Engineer: The target is a VRR-NUC domain containing protein.

Target sequence: MTLTIKKSFGKVASESMEQIMFVTWMRKTHPSFRIFHIPNGGTRDIRTAARLKTEGVSAGVPDLFIPALALWIEMKRANGGVVSPEQESWIEYLRGYGYVVDVCNGCNRAIEAVQKRMLDVAQEEV

Starting minibinder: NMTNKEKIKELFKEVAKRSGMEYAKDLLDDMDPEDPIFEDLLSAIFDNLSEEDKEIIRARVKVQ

Co-folded model of the target and the binder:
């Protein structure tokens, strides 16, 4: 039996959906590790954008941070995306202070980044 | 009797579970198939499947 799905299905999923899947995985699989989102994107009216910028929103900050792993994740669509000059600047800055920053093309790459980071942290504690 | 979208939802849940993507199955469990982001979630699950599991979907689903 053949099921029918909308044309939009055949396209690469949004960054937002990849991020939702990853955050869901992290919370279910490693509930003791805190993760939070830096919401620097999205459509905003001019007043809201100005207020948030004054409050400290900074273009290019990676999407997610996991403090226990000192791990920043920049989520991209599965087919990849452009790392903007602002993103590159933040990545370089954070790496200079000893954070791990991974640019992940899709949820599975972010999962691999966490798993690798967990192994690296465990090795350092021995 | 299940609608076409409900059948698609159940198919993707089954494949996600087989693929070890229990978190994705759980997201689908809570998703109304009429939600405007439904197809985006299906695409994200598909993009993260092995080629073998993608072929299971391709054999049963036709894109309009």
């Amino acid at each position: 039996m053949t099921l029918t799905i909308k044309k939009s299905f055949g396209k690469v999923a949004s960054e937002s959906m990849e991020q939702i899947m990853f955050v869901t995985w992290m919370r279910k699989t490693h509930p003791s590790f805190r993760i939070f989102h830096i919401p620097n994107g999205g459509t905003r009216d001019i007043r809201t954008a100005a207020r948030l910028k004054t409050e400290g929103v900074s273009a290019g900050v990676p999407d997610l941070f996991i403090p226990a792993l000192a791990l920043w994740i920049e989520m991209k669509r599965a087919n990849g995306g452009v790392v903007s000059p602002e993103q590159e600047s933040w990545i370089e800055y954070l790496r200079g202070y000893g954070y791990v920053v991974d640019v992940c093309n899709g949820c599975n790459r972010a999962i691999e980044a966490v798993q690798k980071r967990m192994l690296d942290v465990a090795q350092e504690e021995v | 009797n299940m609608t076409n979208k409900e059948k698609i939802k159940e198919l993707f849940k089954e494949v996600a579970k087989r693929s070890g993507m229990e978190y994705a199955k759980d997201l689908l469990d809570d998703m109304d198939p009429e939600d405007p982001i439904f197809e985006d979630l299906l695409s994200a699950i598909f993009d993260n499947l092995s080629e073998e599991d993608k072929e299971i979907i391709r054999a049963r689903v036709k894109v309009q």

Analyst: All structures and binding outcomes here are computational estimates, and none has been measured.

Engineer: The first step is L11M/L41F/D47W. On the binder, L11 grazes target L3 and L41 rests against target M17 and M21. D47 hydrogen-bonds to the target's A13 backbone, near the like charge of E18. What happens?

Analyst: Computed binding goes down sharply, and the model finds no reliable placement for the binder. The new rings may crowd the interface, and tryptophan gives up aspartate's hydrogen-bond acceptors, but the swaps can't be judged separately. The starting design remains the template, the best so far, on which each step builds.

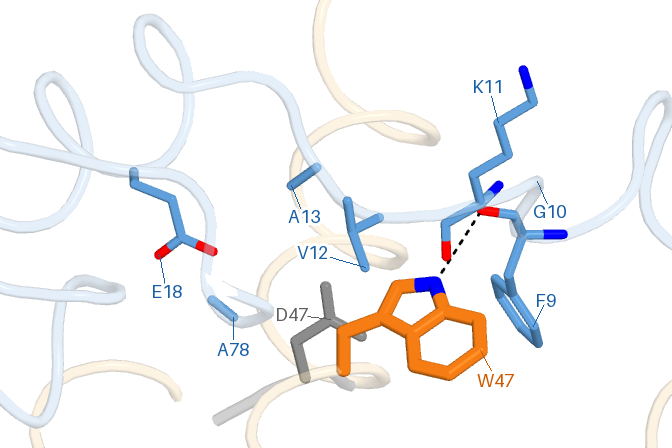
D47W beside target V12, A13, E18 and A78, with the old side chain gray, the new one orange and target residues blue. Here and below, any dashes link polar atoms that lie close in one sampled model; a bond that most other predictions lack is treated as absent in the text.

Engineer: What about F12R/S43G? Binder F12 lies against target F9, while S43 hydrogen-bonds to that residue's backbone and touches target A13.

Analyst: The variant is far less likely to bind, by the model, and has no dependable pose. Arginine brings a charge to an aromatic contact, and glycine removes the bonding hydroxyl. Either could be responsible.

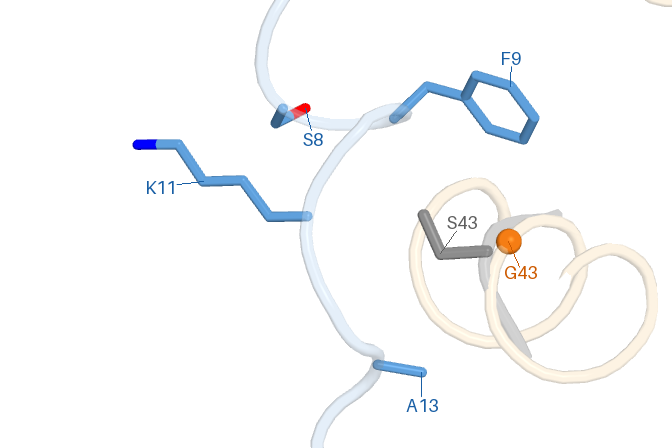
S43G overlaid on the template's pose, near target F9, K11 and A13.

Engineer: Next is A24S/S43Y. Binder A24 only brushes target M21, and S43 has its bond to the target's F9 backbone.

Analyst: Predicted affinity decreases steeply, with no convincing complex. Tyrosine has a hydroxyl too, but holds it much farther out, so it probably cannot replace a serine tucked against the target's main chain. A24S may also contribute.

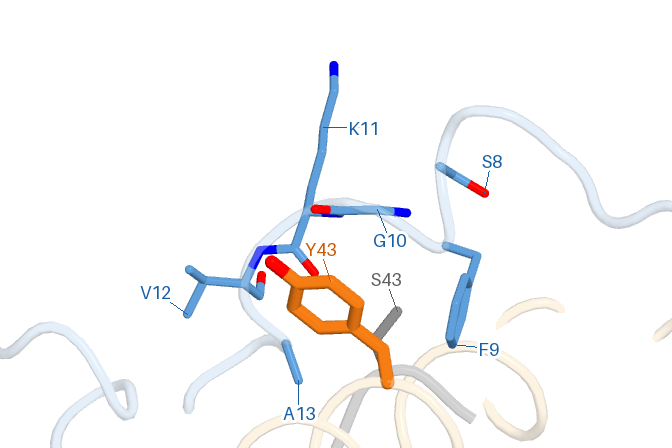
S43Y overlaid on the template's pose, beside target residues S8 to A13.

Engineer: And N4L/D40L? Binder N4 hydrogen-bonds to the backbone of target T4. D40 bonds to both the backbone and side chain of target S14, and leans on M17.

Analyst: It is far inferior by the score, and its position on the target is uncertain. Leucine's side chain cannot form hydrogen bonds, so both swaps likely leave polar target groups without partners.

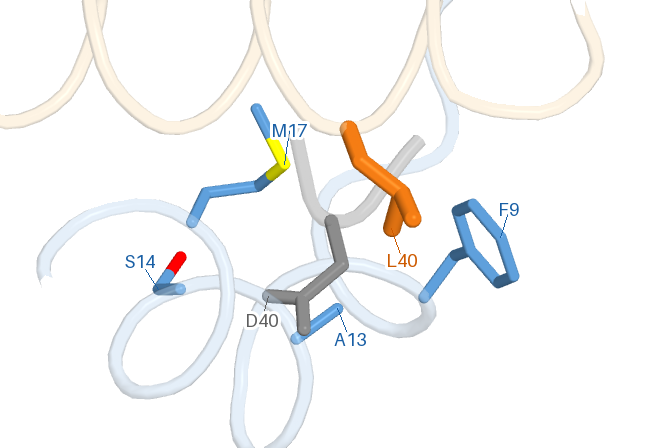
D40L with target F9, A13, S14 and M17.

Engineer: How does D40E/D47E fare? These binder aspartates hold target S14 and the A13 backbone, respectively.

Analyst: Computed binding goes down. Both glutamates keep the hydrogen bonds, E40 adds contact with target A13 and E47 with V12, and binder E22 reaches target K28. However, binder S43 loses target A13, A44 loses M17, and I45 loses M21. The longer side chains may hold the binder's third helix slightly away from the target.

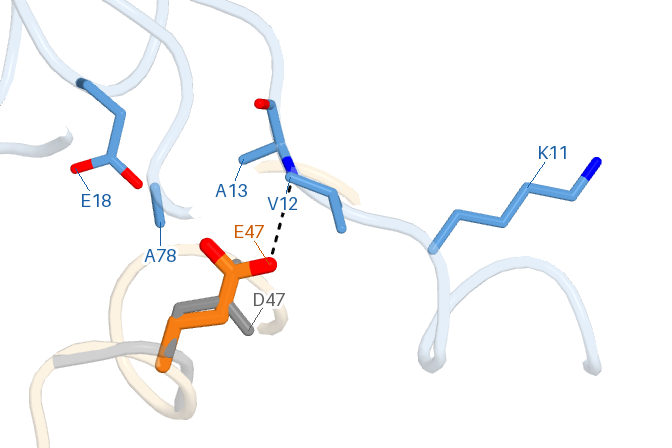
D47E near target V12, A13, E18 and A78.

Engineer: Then comes Y23L/V61L. Binder Y23 nestles among target M21, T24, W25, C107 and I111, and V61 sits against target I5.

Analyst: By the model, this one is much less likely to bind, and no trustworthy pose emerges. Leucine probably cannot cover that broad, mostly nonpolar patch as a flat ring does. It also favors a strand less than valine, which could matter at 61.

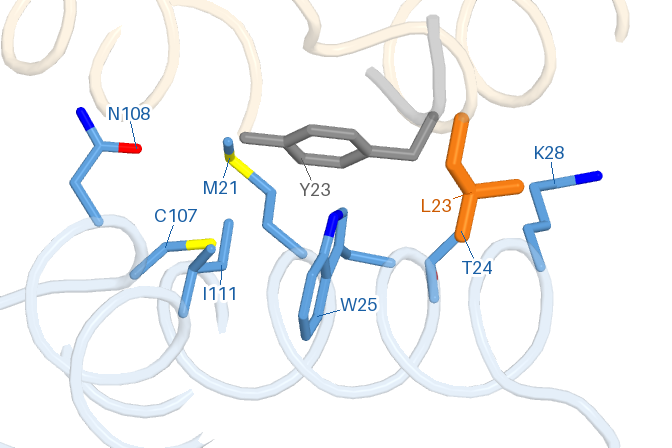
Y23L overlaid on the template's pose, among target M21, T24, W25, C107 and I111.

Engineer: What does L42Y/V63F/Q64V do? Binder L42 touches target F9. In the binder's terminal strand, V63 touches target I5 and K7, while Q64 touches T4 and pairs its backbone with I5 and K7.

Analyst: Predicted affinity decreases. Y42 still meets target F9, and V64 keeps glutamine's contacts. F63 retains target I5 but trades K7 for F9 and G10. Binder N4 loses its bond to target T4, and binder K5 no longer sits close to target K6. Two added rings around F9 may crowd that region and shift the binder's first helix.

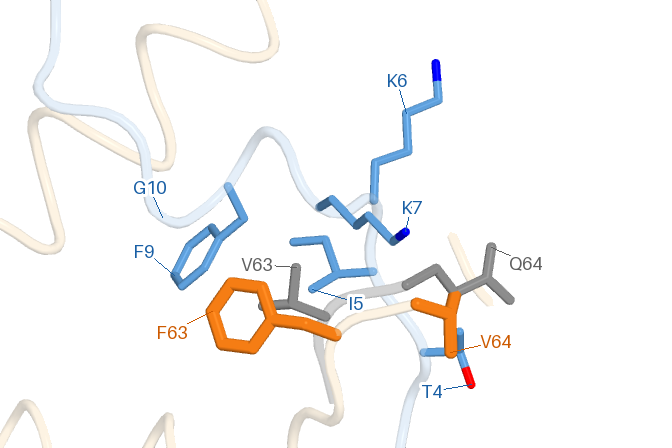
V63F and Q64V along target T4 to K7, with F9 and G10.

Engineer: Now Y23F/A44G/K62I. Binder Y23 fills the patch around target W25, and A44 rests on target M17. K62 touches target T2 and makes backbone hydrogen bonds with L3 and I5.

Analyst: This is superior by the score and becomes the template. F23 and I62 keep their predecessors' contacts. G44 just skims target A13, E18 and M21, and binder I45 loses M21. Isoleucine's branched side chain suits a strand, and glycine might let the helix settle closer, but no swap can be credited alone. The hydroxyl at 23 appears dispensable.

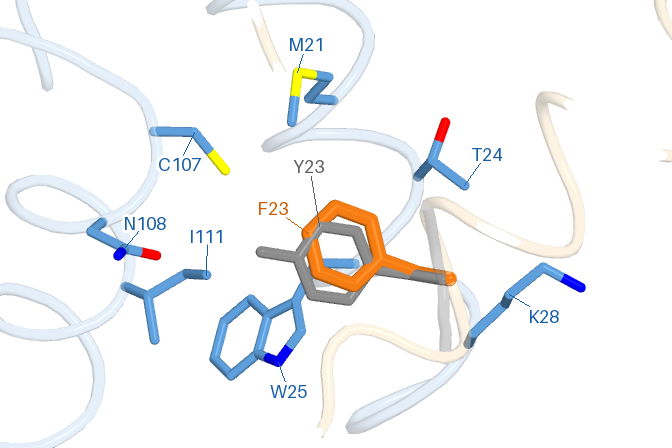
Y23F with target M21, T24, W25, C107 and I111.

Engineer: On that template, what about K5R/D40P? Binder K5 lies near target K6, another positive charge, and D40 bonds to target S14.

Analyst: Computed binding drops a long way, leaving no credible pose. Arginine preserves the charge, so proline is the likelier cause: it cannot make aspartate's side-chain bonds and may distort the helix.

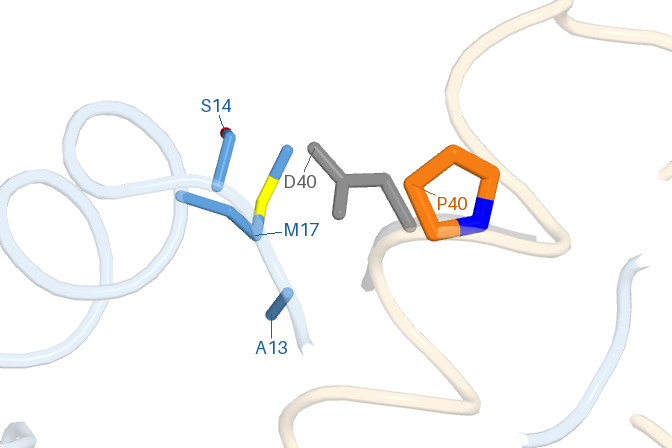
D40P beside target A13, S14 and M17.

Engineer: Consider K54R/R60K. Binder K54 has no lasting contact with the target, and R60 hydrogen-bonds to target L3 from backbone to backbone.

Analyst: Predicted affinity is essentially unchanged, so the template stays. R54 makes no lasting contact either, K60 keeps the bond, and binder V61 picks up target L3. Both swaps preserve charge, and a main-chain bond needs no particular side-chain group, which likely explains the tolerance.

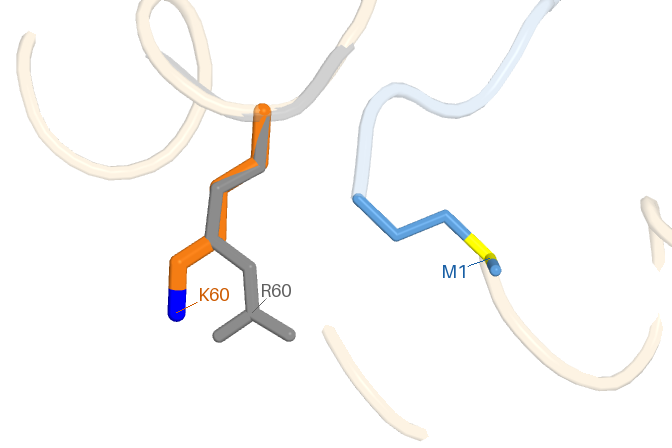
R60K near target M1.

Engineer: How about E39F/L41V? Binder E39 lies against target K6 and hydrogen-bonds to S8. L41 spans target M17 and M21.

Analyst: The score rates it far inferior, and the model cannot place it reliably. Phenylalanine removes a hydrogen bond and a negative charge near lysine. Valine is shorter than leucine and less comfortable in a helix. Both variants altering L41 fare badly, suggesting a close fit on the methionines, though each has other swaps.

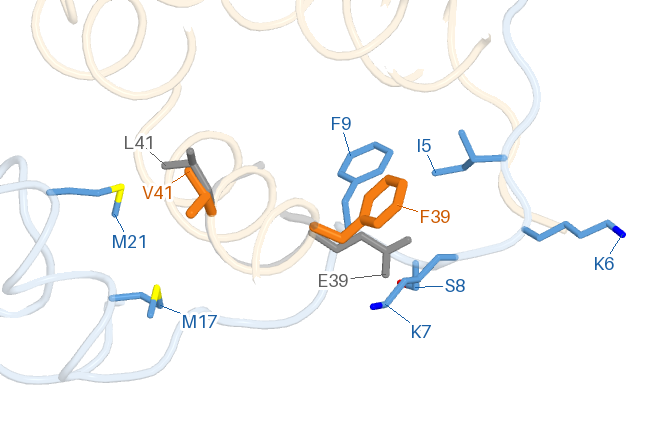
E39F and L41V with target K6, S8, M17 and M21.

Engineer: And L42I/V61I? Binder L42 contacts target F9, and V61 contacts target I5.

Analyst: It is about as likely to bind as the template, by the model, and isn't carried forward. Each isoleucine keeps the same partner. These sites seem to accept modest changes in nonpolar shape without benefiting.

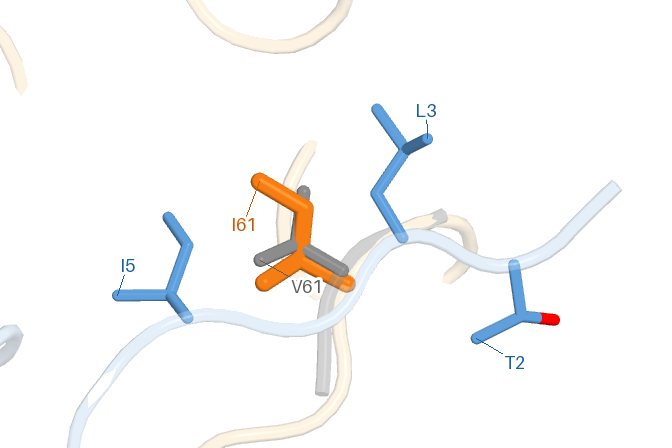
V61I beside target T2, L3 and I5.

Engineer: Next, K25L/I37K. Binder K25 makes no consistent target contact, while I37 touches target M17.

Analyst: Predicted affinity increases, and both swaps enter the template. L25 has no consistent contact either, and K37 still touches target M17, presumably through its hydrocarbon stem. The contacts don't explain the gain. An effect on the binder's own fold is possible.

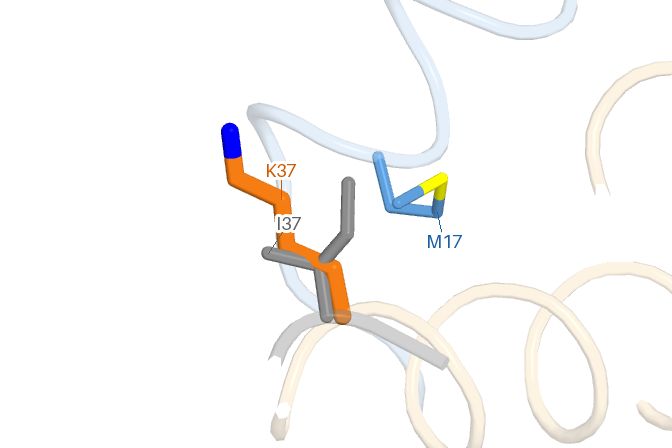
I37K next to target M17.

Engineer: What follows from F23M/D40K/I57F? Binder F23 occupies the patch around target W25, D40 holds target S14, and I57 touches target F9.

Analyst: Computed binding goes far down, with no well-defined complex. Methionine, like leucine earlier, lacks the ring at 23. Lysine reverses the charge at 40 and cannot accept a hydrogen bond from the target's backbone. Phenylalanine adds bulk near F9. Any of these could do the damage.

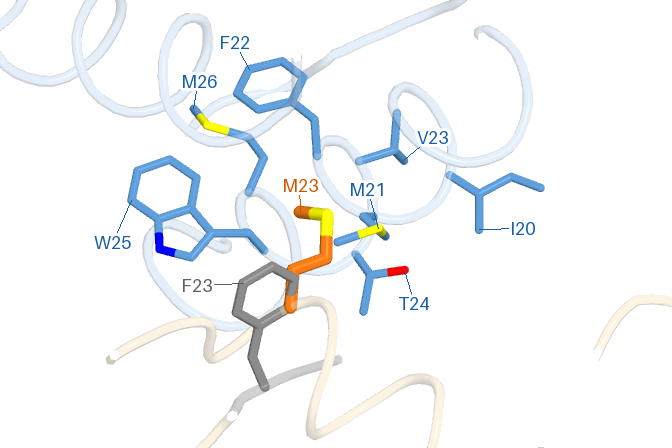
F23M overlaid on the template's pose, near target M21, T24 and W25.

Engineer: Take S43I/R60Y/V63D. In this template, binder S43 bonds to the target's K11 backbone and touches A13. R60 pairs with the target's L3 backbone, and V63 rests on target K7 and F9.

Analyst: This variant is much less likely to bind, by the model. I43 touches target S8, V12 and A13 but has no hydrogen bond, and neither Y60 nor D63 holds a stable contact. Binder V61 gains target K6, while binder K7 loses target L3, L42 loses F9, and I62 loses T2. The strand seems to slip, perhaps because aspartate is unsuited to lying against F9. Losing the serine may compound that.

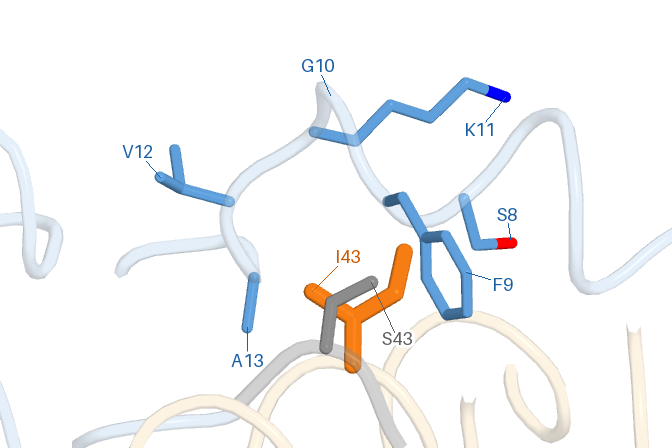
S43I beside target S8, K11, V12 and A13.

Engineer: What about E39Y/Q64Y? Binder E39 now lies against target K6, S8 and F9. Q64 touches target T4 and pairs with the I5 and K7 backbone.

Analyst: Computed binding holds roughly level, and the template is kept. Y39 contacts target I5, K6 and F9, and Y64 retains glutamine's contacts. A ring can evidently fit at 39, which points toward L41V in the earlier E39F/L41V loss, although tyrosine and phenylalanine need not behave alike.

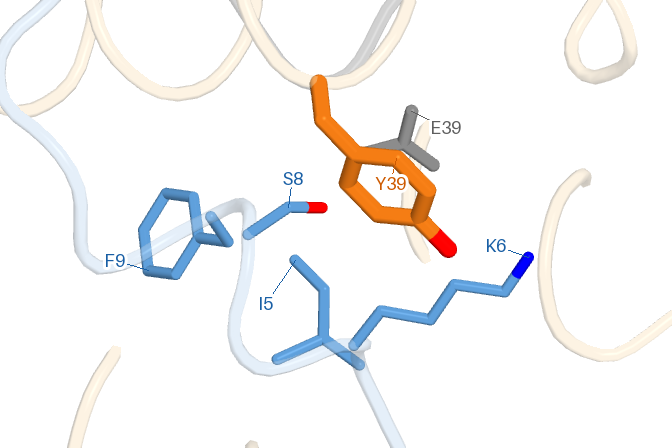
E39Y with target I5, K6, S8 and F9.

Engineer: Then there is L27F/R60E. Binder L27 sits on target I20 and T24, and R60 has its backbone bond to target L3.

Analyst: Predicted affinity decreases greatly. F27 keeps target I20 but loses T24, E60 retains the backbone bond, and binder N48 gains a bond to the target's C107 backbone. Such small contact changes hardly account for the drop. The ring may fit poorly, or position 60 may prefer a positive charge, since lysine is tolerated while the tyrosine and glutamate variants fall.

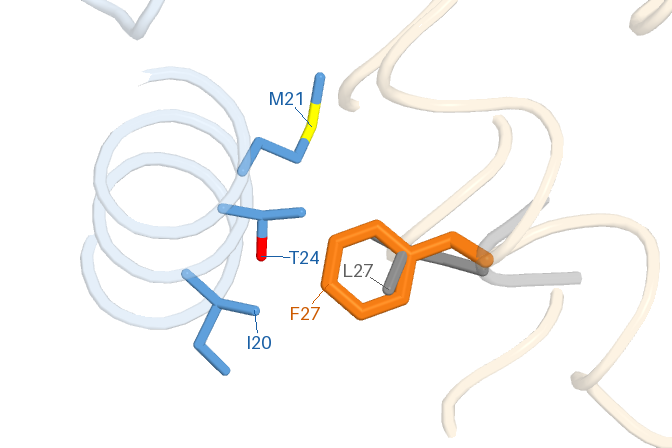
L27F against target I20, M21 and T24.

Engineer: How does F23Y/Q64D turn out? Binder F23 contacts target M21, T24, W25, C107 and I111. Q64 touches target T4 and pairs with the I5 and K7 backbone.

Analyst: It is superior by the score and takes over as the template. Y23 keeps the patch except for I111, D64 keeps glutamine's contacts, and binder D47 gains target V12. A negative charge may suit the target's nearby K6 and K7, though no salt bridge appears there and the swaps aren't separated. With tyrosine and phenylalanine each featuring in an improvement, the ring seems more important than its hydroxyl.

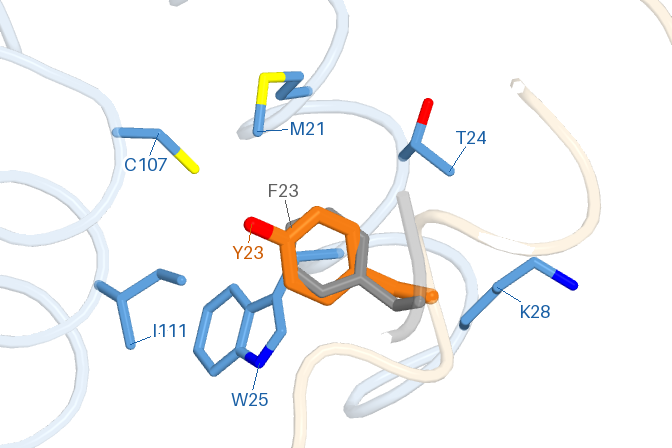
F23Y among target M21, T24, W25, C107 and I111.

Engineer: Which design is best overall?

Analyst: That one. It carries K25L/I37K/A44G/K62I/Q64D relative to the start, with Y23 restored. Its predicted affinity is far higher, and the model is confident in its interface.

Final sequence: NMTNKEKIKELFKEVAKRSGMEYALDLLDDMDPEDPKFEDLLSGIFDNLSEEDKEIIRARVIVD

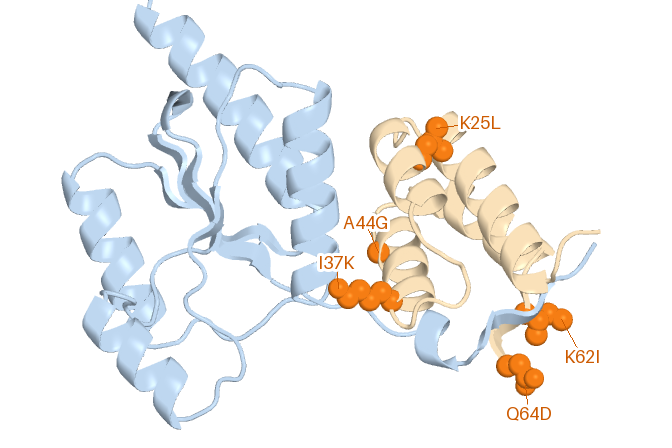
The whole final complex, with the target pale blue, the binder pale orange and side chains that differ from the start as orange spheres.

Engineer: So what does this target want from a binder?

Analyst: The predictions favor three features, all inferred from swaps made in combination. The first is backbone pairing of binder residues 60 to 64 with target L3, I5 and K7. That goes with branched nonpolar residues at 61 to 63, a positive residue at 60, and latitude at 64, where the best design has aspartate. Beside that strand, binder F12, L42 and F46 cover target F9.

The second is a set of short polar side chains along the target's loop from K11 to S14: aspartate at binder 40 and 47, and serine at 43. Binder N48 adds hydrogen bonds to target E18 and N108.

The third is close packing on the target's helix from M17 to K28. The favored binder has an aromatic ring at 23, leucines at 27 and 41, and a small residue at 44, while its D26 forms a salt bridge with target K28.

The predictions argue against replacing the ring at 23 with an aliphatic chain, resizing those leucines, crowding target F9 or putting charge against it, and lengthening or removing the short hydrogen-bonding side chains at 40, 43 and 47.